# Designing an antibody Fv against a Traorella post-transcriptional regulator

The target is a post-transcriptional regulator from Traorella, or possibly one domain of it. The site is a largely helical surface near its C-terminus, rich in acidic and hydrophobic residues and bordered by a loop from earlier in the chain.

Target sequence: MDSKLQHQIELAIAIKTSQLQRCDLKSITEQHVRDTLYGSVWKNRPPKTFSKAVDDIFKITVNEIVAYLSSQAIILGGQMDESELDALIGEYSW

Starting Fv: VH: EVQLVQSGAEVKKPGASVKVSCKASGYTSTGLKVYWVRQAPGQGLEWIGEILLVILEINFNEKFKSRATLTVDTSTSTAYLELSSLRSEDTAVYYCARGAGMKYWGQGTLVTVSS VL: DIQMTQSPSSLSASVGDRVTITCKASQNINNKLAWFQQKPGKAPKGLIYSASKLLSGVPSRFSGSGSGTDFTLTISSLQPEDFATYYCQQYYSLPRTFGQGTKVEIK

Predicted structure:
């Protein structure tokens, strides 16, 4: 990947993170957003263009971030039923 | 199975502080939320605040925000609520709850504030 | 703050009865409503989230319905273990707020 394009992607992540911190959850970090993008949104579906990548970054929602991070924590813990994850996601969706 | 065990009952004077612990065993120690709710004798339920563990996001009921502190010790799977500047109207059973949807609840901790 | 008002405040019923409890929000909360059961001297436990979805391990005789401002908890055939106080809770906006409770007693 072009290093200039990678830098611009990281800038878009930083801008989105600032938006999420101001409007949604103050404790969201760039790494949380990055993990959700690469671990979920772009898993096996990498964006073909920079325009698509930026669009994906700015469309990410707080409930998608919470869902991804919580599912990863649950996988490591190994003991969750689907209704508990569904209830958690519902707390962060409108 | 998930179990939440809270610290024992406490008697406090007005102006003191109390710190209630909530130790979890089972899956919820790693990935969900901890909620704190209280119930005054013969009364209904009042949400105090919560912490989303995956990002350590803490939110309080504005009523408690200046007096309450929520912390977690992940090494012992224990959550804490500290409430300062206690008043007689803070007399209540304090509950922790865990799991999304507040599925699992501790046994409660009676805090009595009297002069 | 969103106020939650339950009706009735208490009711008497017999084993096998169909019991209906209502909960009204002071403003639209979409489907962000949960139901809880509390027996005397015990901690509450969760029953329903998203207005109508049962948490795991909750008997199928419990059901929830509604959206917007008006919600209902129904127990299709009341069992001896169902005599308790029931609370609704909105989680649409902070602070989370509970209804005042509905006590279900033996007739």
């Amino acid at each position: 990947m072009d290093s200039k394009l990678q830098h611009q992607i990281e800038l878009a992540i930083a801008i989105k993170t600032s938006q999420l911190q101001r409007c949604d959850l103050k404790s969201i970090t760039e790494q949380h957003v990055r993990d959700t993008l690469y671990g979920s949104v772009w898993k096996n579906r990498p964006p073909k263009t920079f325009s698509k990548a930026v669009d994906d970054i700015f469309k990410i929602t707080v409930n998608e971030i919470v869902a991804y991070l919580s599912s990863q924590a649950i996988i490591l813990g190994g003991q969750m039923d689907e209704s508990e994850l569904d209830a958690l996601i519902g707390e962060y969706s409108w | 199975e998930v179990q939440l065990v809270q610290s024992g009952a406490e008697v406090k004077k007005p102006g003191a502080s109390v710190k209630v612990s909530c130790k979890a065993s089972g899956y919820t120690s790693t990935g969900l939320k901890v909620y704190w709710v209280r119930q005054a004798p013969g009364q209904g339920l009042e949400w105090i605040g919560e912490i989303l563990l995956v990002i350590l996001e803490i939110n309080f009921n504005e009523k408690f925000k200046s007096r309450a502190t929520l912390t977690v010790d992940t090494s012992t799977s224990t959550a804490y609520l500290e409430l300062s500047s206690l008043r007689s109207e803070d007399t209540a059973v304090y509950y922790c709850a865990r799991g999304a949807g507040m599925k699992y609840w501790g046994q409660g901790t009676l805090v009595t504030v009297s002069s | 703050d969103i106020q939650m008002t339950q009706s009735p405040s208490s009711l008497s019923a017999s084993v096998g009865d169909r019991v209906t409890i209502t909960c009204k929000a002071s403003q639209n909360i979409n489907n962000k409503l949960a139901w809880f059961q509390q027996k005397p001297g015990k901690a509450p436990k969760g029953l329903i989230y998203s207005a109508s979805k049962l948490l795991s391990g909750v008997p199928s005789r419990f059901s929830g319905s509604g959206s917007g401002t008006d919600f209902t908890l129904t127990i299709s055939s009341l069992q001896p273990e169902d005599f308790a106080t029931y609370y609704c809770q909105q989680y649409y906006s902070l602070p989370r707020t509970f209804g005042q409770g509905t006590k279900v007693e033996i007739k």

Every structure here is a prediction, and each binding outcome is inferred from those models, not measured.

Numbering is sequential along each chain. Antibody residues are marked heavy or light; unmarked residues belong to the target. Each design is built on and compared with the template, the best sequence so far, which is initially the starting Fv.

## 1. CDR-H2 and CDR-L3

Heavy L52->M / heavy I55->Y / light Y91->R lowers predicted affinity sharply. In the template, heavy L52 rests against V66 and Y92, heavy I55 against L25, S27 and H32, and light Y91 against E91. The new design has no reliable pose, so its contacts are unknown. A bulky ring at heavy 55 may fit poorly, but no substitution can be singled out.

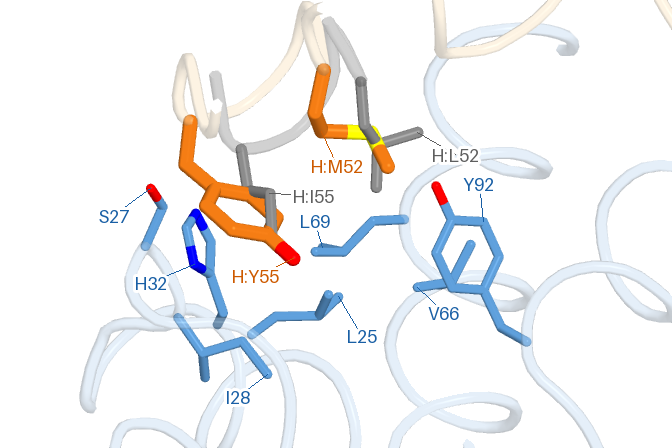
Heavy I55->Y / heavy L52->M overlaid on the template pose near L25, H32, V66 and Y92, with old side chains gray, new ones orange and target residues blue. The close-ups each come from a single predicted structure, whose polar contacts are dashed; a bond that most other predictions lack is treated as absent in the text.

## 2. CDR-H2 and CDR-L3

With heavy L56->I / heavy E57->L / light R96->Y, predicted affinity is much lower. Heavy L56 only grazes S27, but heavy E57 forms a salt bridge with K26 and light R96 forms one with E91. The design cannot be placed with confidence, plausibly because neutral side chains can sustain neither charge pair.

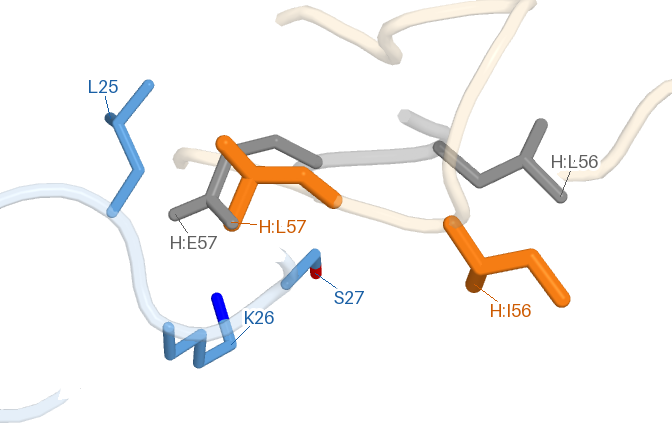
Heavy E57->L / heavy L56->I superimposed on the template pose beside L25, K26 and S27.

## 3. CDR-H2 and CDR-H3

Predicted affinity for heavy V54->D / heavy E57->D / heavy G101->P decreases steeply. No dependable pose emerges. Aspartate puts a charge where heavy V54 packs against hydrophobic L69, and shortens the reach of heavy 57 toward K26. Proline constrains the backbone at heavy 101, which skims A87 and E91. Any of these could contribute.

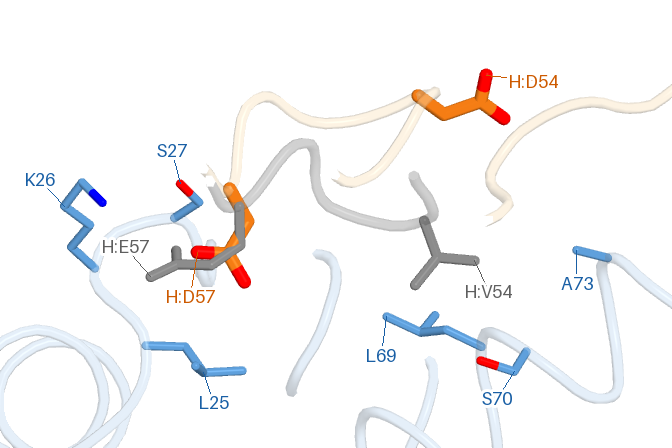
Heavy E57->D / heavy V54->D overlaid on the template pose near K26, S27 and L69.

## 4. CDR-H2 and CDR-L3

Heavy E50->R / heavy I58->W / light Y91->N gives far lower predicted affinity. Heavy E50 lies near the like-charged E91, so reversing its charge looks attractive. However, the design also adds bulk at heavy 58, whose backbone hydrogen-bonds to K26, and removes the light Y91 ring from E91. The pose is too uncertain to separate these effects.

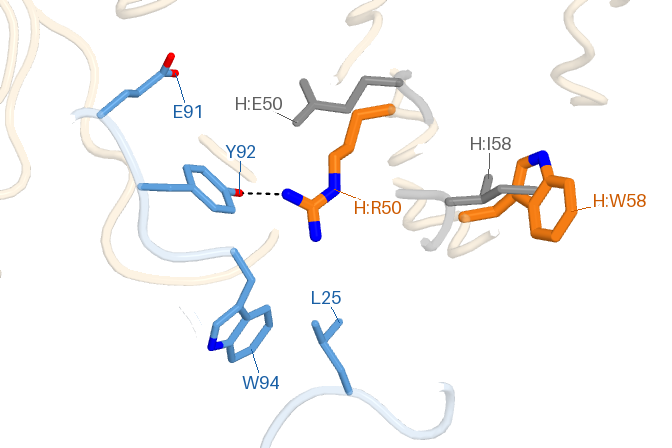
Heavy E50->R / heavy I58->W with L25, E91, Y92 and W94.

## 5. CDR-H2, CDR-H3 and CDR-L3

For heavy L56->Q / heavy Y104->K / light Y91->R, predicted affinity increases. Light R91 replaces packing on E91 with a salt bridge, a likely benefit on this acidic surface. Heavy 56 still only brushes S27, and heavy 104 gives up its hydrogen bond and packing with E84. Elsewhere, the backbones of heavy A100 and heavy G101 gain hydrogen bonds to E84, and heavy N59 gains one to K26.

Light Y91->R also appears in design 1, so its companions probably account for that loss. Design 5 becomes the template.

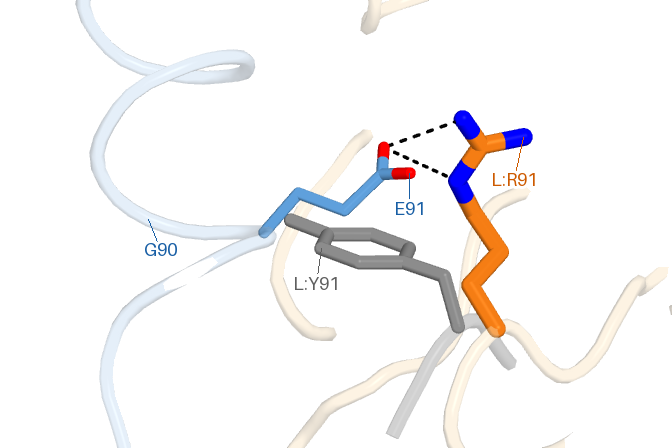
Light Y91->R beside G90 and E91.

## 6. CDR-H2 and CDR-H3

Heavy E57->D / heavy A100->L / heavy G101->V brings a large decrease in predicted affinity. The shorter heavy D57 still touches L25 but loses the salt bridge and hydrogen bonds to K26 and S27. Heavy L100 makes the same contacts as alanine, while heavy V101 loses the backbone hydrogen bond to E84. Heavy K33 and heavy Y35 also lose hydrogen bonds, to Y92 and E91 respectively, suggesting a wider disturbance.

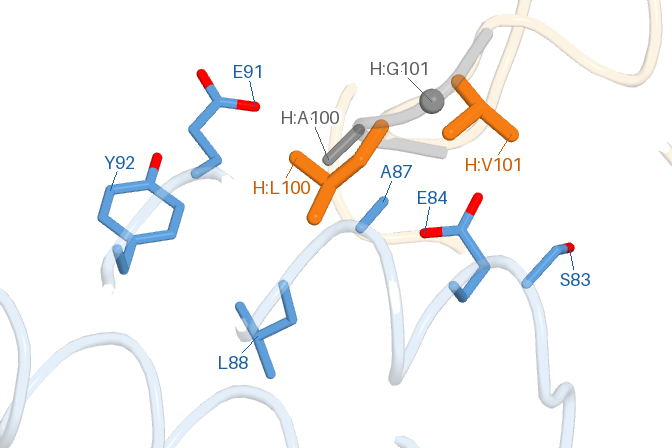
Heavy A100->L / heavy G101->V near E84, A87 and L88.

## 7. CDR-H2, light framework and CDR-L3

Predicted affinity is far lower with heavy I55->L / light Y49->L / light Y92->R. Heavy L55 shifts from L25 and S27 toward I28 and L69, keeping H32. Light Y49, a framework residue, spans S83, D86 and A87 and hydrogen-bonds to D86; leucine reaches only A87. Light R92 hardly meets W94, where tyrosine packs. Losing both aromatic rings probably costs more than the rearranged heavy 55 can offset.

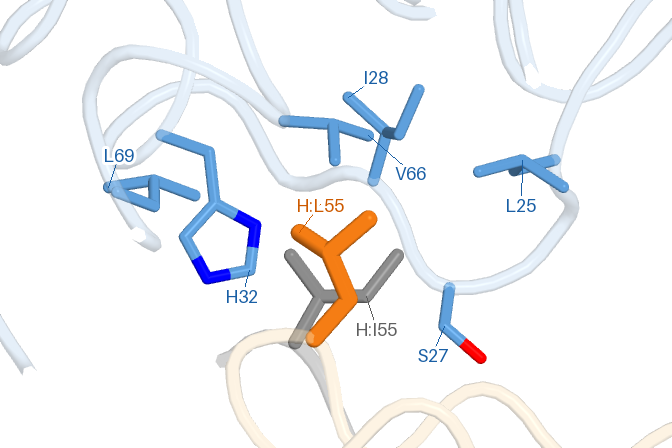
Heavy I55->L among L25, S27, I28, H32 and L69.

## 8. CDR-H1, CDR-H2 and CDR-L1

On making heavy S29->Q / heavy I55->T / light K32->L, predicted affinity decreases greatly. The Fv adopts a different pose. Light K32 normally hydrogen-bonds to the backbone of G90, E91 and S93 and packs on W94; leucine cannot donate those bonds and lies by G78 and D81. Heavy T55 has no lasting contact, and heavy Q29 just grazes G90 and S93. The original residues at light 32 and heavy 55 may help fix the orientation.

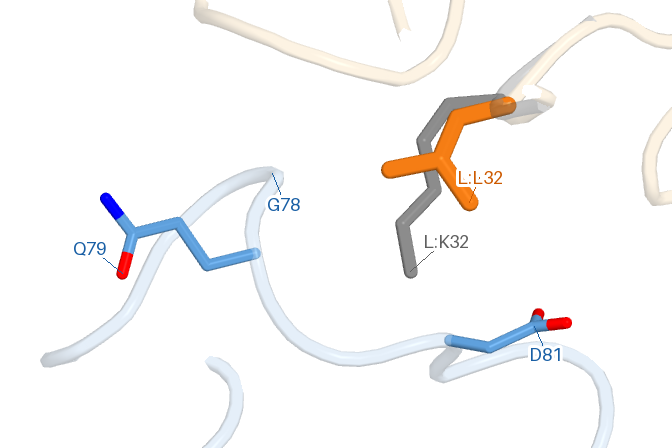
Light K32->L near G78, Q79 and D81, with the template overlaid on the new pose.

## 9. CDR-H2, CDR-H3 and CDR-L3

Heavy Q56->D / heavy G99->N / light R91->Y leaves predicted affinity essentially unchanged. Heavy N99 packs on E84, which glycine scarcely reaches, while light 91 reverts from a salt bridge to packing on E91. Heavy D56 stays peripheral, and the backbone hydrogen bonds from heavy A100 and heavy G101 to E84 disappear. Gains and losses may cancel. Design 5 remains the template.

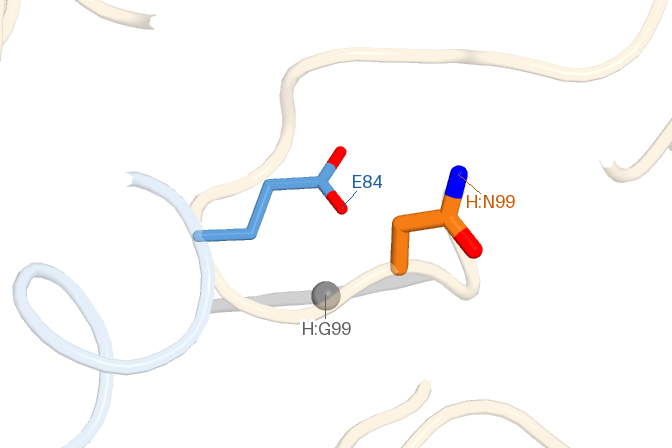
Heavy G99->N next to E84.

## 10. CDR-H1, CDR-H3 and light framework

The combination heavy S29->I / heavy G101->N / light Y49->T has much lower predicted affinity. It yields no trustworthy pose. Heavy S29 has no stable contact to lose, but heavy G101 holds its backbone against E84, where a side chain may be hard to accommodate. Threonine is probably too short to replace light Y49 across S83, D86 and A87.

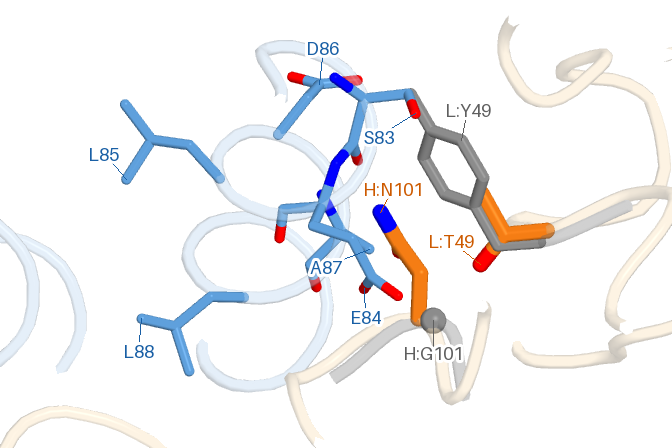
Heavy G101->N / light Y49->T superimposed on the template pose near S83, E84, D86 and A87.

## 11. CDR-H1 and CDR-L2

Predicted affinity decreases sharply for heavy L32->K / light L55->P. In the template, heavy L32 lies against S70 and L88, and light L55 against S83. The new pose is unresolved. Lysine may be costly to bury beside L88, even on an acidic target, and proline may distort CDR-L2.

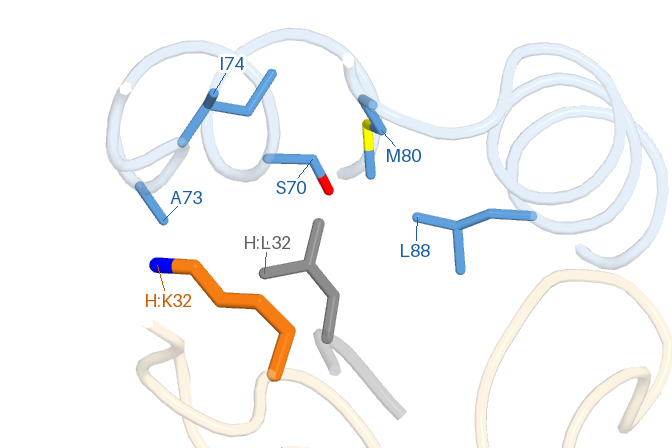
Heavy L32->K overlaid on the template pose near S70, M80 and L88.

## 12. CDR-L2 and CDR-L3

With light S56->R / light R96->F, predicted affinity decreases. Light R56 gains a salt bridge to E82 and packs on D81, but loses serine's side-chain hydrogen bonds to D81 and S83. Light F96 abandons the salt bridge to E91, and heavy A100 and heavy G101 lose their backbone bonds to E84. The new charge pair apparently does not compensate.

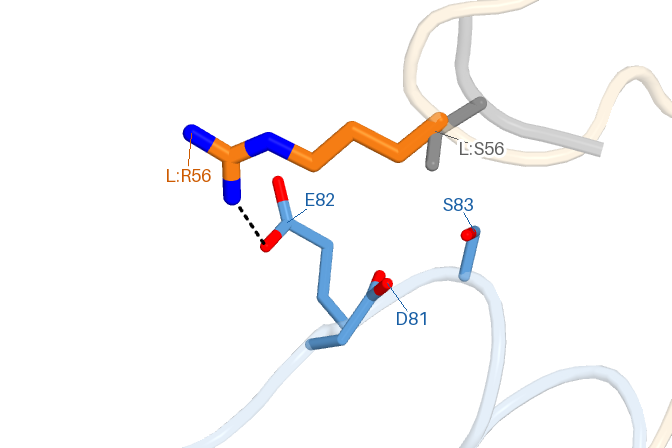
Light S56->R beside D81, E82 and S83.

## 13. The heavy-chain CDRs

Heavy G31->S / heavy Q56->G / heavy G99->N has higher predicted affinity. Heavy N99 packs on M80 and E84, this time with light R91 retained. Heavy S31 makes no persistent contact, and heavy G56 remains marginal at S27. Nearby, heavy T30 now packs on A73 and hydrogen-bonds to the Q79 backbone, although heavy I55 leaves L25 and heavy K103 stops packing on E84.

CDR-H1 may be better seated, but the credit belongs to the set. Design 13 becomes the template.

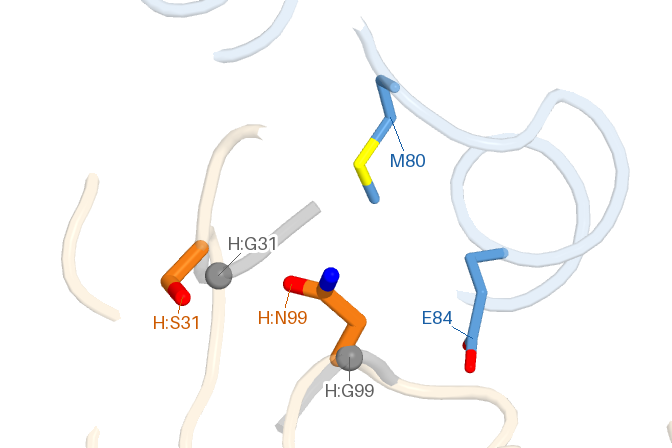
Heavy G99->N / heavy G31->S with M80 and E84.

## 14. CDR-H1 and CDR-H3

Predicted affinity increases with heavy S29->N / heavy K104->Y. Where serine only brushes Q79, heavy N29 packs on M80 and D81 and hydrogen-bonds to the D81 backbone. Its amide appears well placed for this loop. Heavy 104 returns to tyrosine without holding any contact, so asparagine is the likelier contributor, though it is not tested alone. Both substitutions carry into the template.

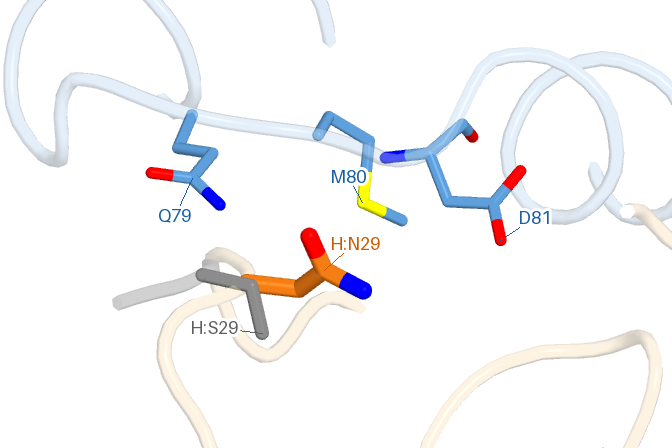
Heavy S29->N beside Q79, M80 and D81.

## 15. CDR-H2 and CDR-H3

For heavy E57->D / heavy A100->L, predicted affinity is much lower. Heavy D57 keeps hydrogen bonds to S27 but again loses K26, suggesting that length matters as well as charge. Heavy L100 still packs on A87 and L88 but drops its backbone bond to E84. Heavy N29 and heavy T30 also lose contacts along Q79 to D81.

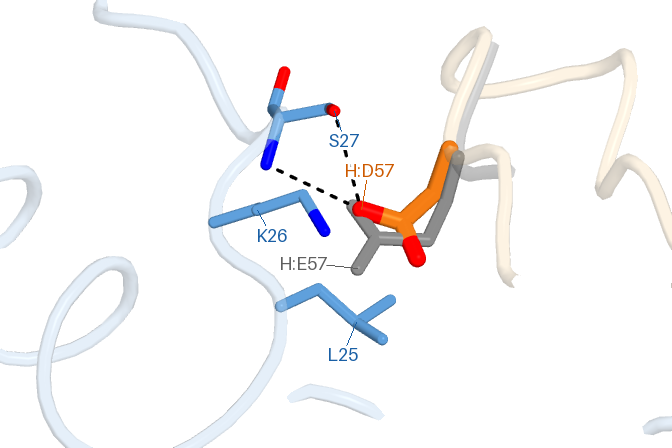
Heavy E57->D beside L25, K26 and S27.

## 16. CDR-H2, CDR-H3 and light framework

Heavy I55->Q / heavy G101->D / light Y49->L decreases predicted affinity heavily. No convincing pose forms. Glutamine puts a polar group where heavy I55 now packs on S27, I28, H32 and L69. Aspartate at heavy 101 could repel E84, and leucine at light 49 lacks the hydroxyl that bonds to D86.

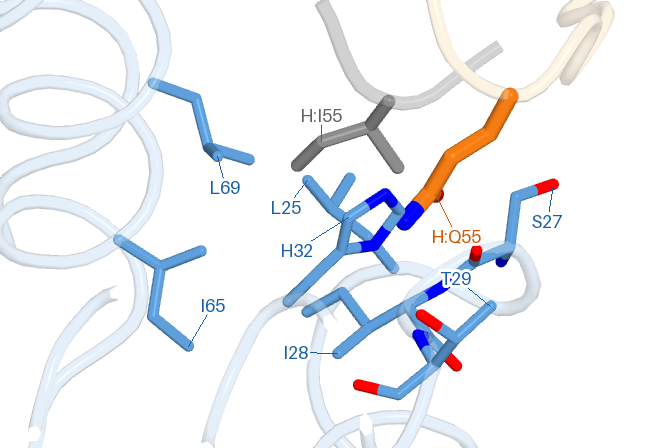
Heavy I55->Q overlaid on the template pose near S27, I28, H32 and L69.

## 17. CDR-H3, CDR-L2 and CDR-L3

A large decrease in predicted affinity follows heavy A100->I / light L55->P / light Y92->S. Heavy I100 finds no partners beyond alanine's E84, A87 and L88. Light P55 and light S92 keep only glancing contact with S83 and W94, respectively. Heavy N29 loses M80 and D81, and heavy T30 loses A73. Thinner packing on both chains plausibly explains the result.

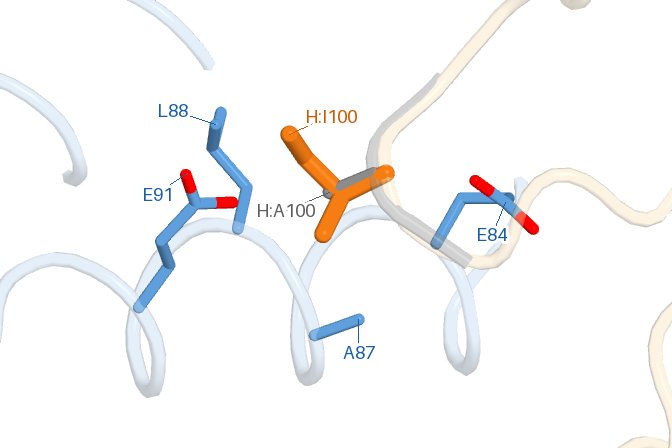
Heavy A100->I near E84, A87 and L88.

## 18. CDR-H1 and CDR-H3

With heavy T28->E / heavy N99->T, predicted affinity is far lower. Heavy T99 keeps its packing on E84 and adds hydrogen bonds to it. However, heavy E28 loses threonine's hydrogen bond to Q79, and heavy N29 and heavy T30 lose contacts along Q79 to D81. A new negative charge near this acidic stretch may unseat CDR-H1, outweighing the gain at E84.

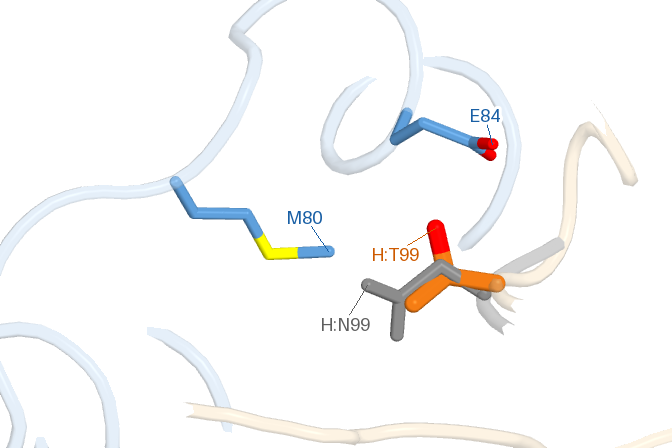
Heavy N99->T beside M80 and E84.

## The resulting Fv

Design 14 is the best overall, with a confidently modelled interface and far higher predicted affinity than the starting Fv. It carries heavy S29->N / heavy G31->S / heavy Q56->G / heavy G99->N / light Y91->R, with heavy 56 having begun as leucine.

Final sequence: VH: EVQLVQSGAEVKKPGASVKVSCKASGYTNTSLKVYWVRQAPGQGLEWIGEILLVIGEINFNEKFKSRATLTVDTSTSTAYLELSSLRSEDTAVYYCARNAGMKYWGQGTLVTVSS VL: DIQMTQSPSSLSASVGDRVTITCKASQNINNKLAWFQQKPGKAPKGLIYSASKLLSGVPSRFSGSGSGTDFTLTISSLQPEDFATYYCQQRYSLPRTFGQGTKVEIK

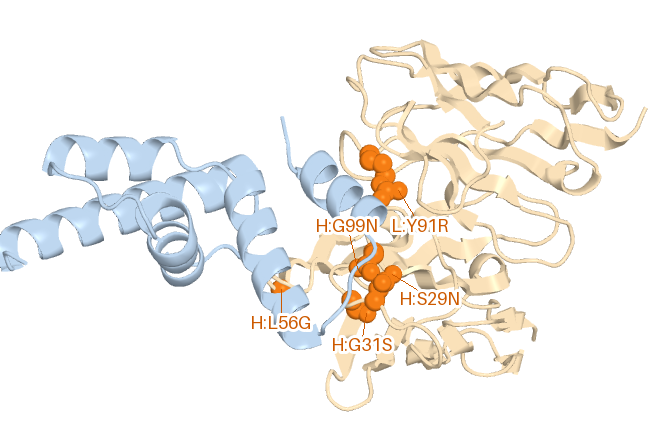
The final complex, with the target pale blue, the Fv pale orange and side chains that differ from the start as orange spheres.

## What the target wants from a binder

The predictions favor positive side chains facing the acidic residues: heavy K33, light R91 and light R96 at E91, heavy K103 at D81, and light K53 at D86. Light K32 bonds to the C-terminal backbone. Across the site, K26 is best served by glutamate at heavy 57.

Compact polar residues at heavy 28 to 30 suit the Q79 to D81 loop. At E84, the models favor heavy N99 followed by small heavy A100 and heavy G101, whose backbones supply hydrogen bonds. Aliphatic residues at heavy 32, 52, 54 and 55 cover the hydrophobic patches around M80, L88, Y92, L69 and I28. Tyrosines at light 49 and 92 cover D86, A87 and W94. Heavy 56 is peripheral and tolerates varied side chains.

Predicted affinity is lower in designs that shorten heavy E57, enlarge heavy 100 or 101, put charges on hydrophobic contacts, add an acid at heavy 28, or replace heavy I55, light K32, light Y49, light L55, light Y92 or light R96. These changes all come in combinations, so each is a reason for caution whose individual cost remains uncertain.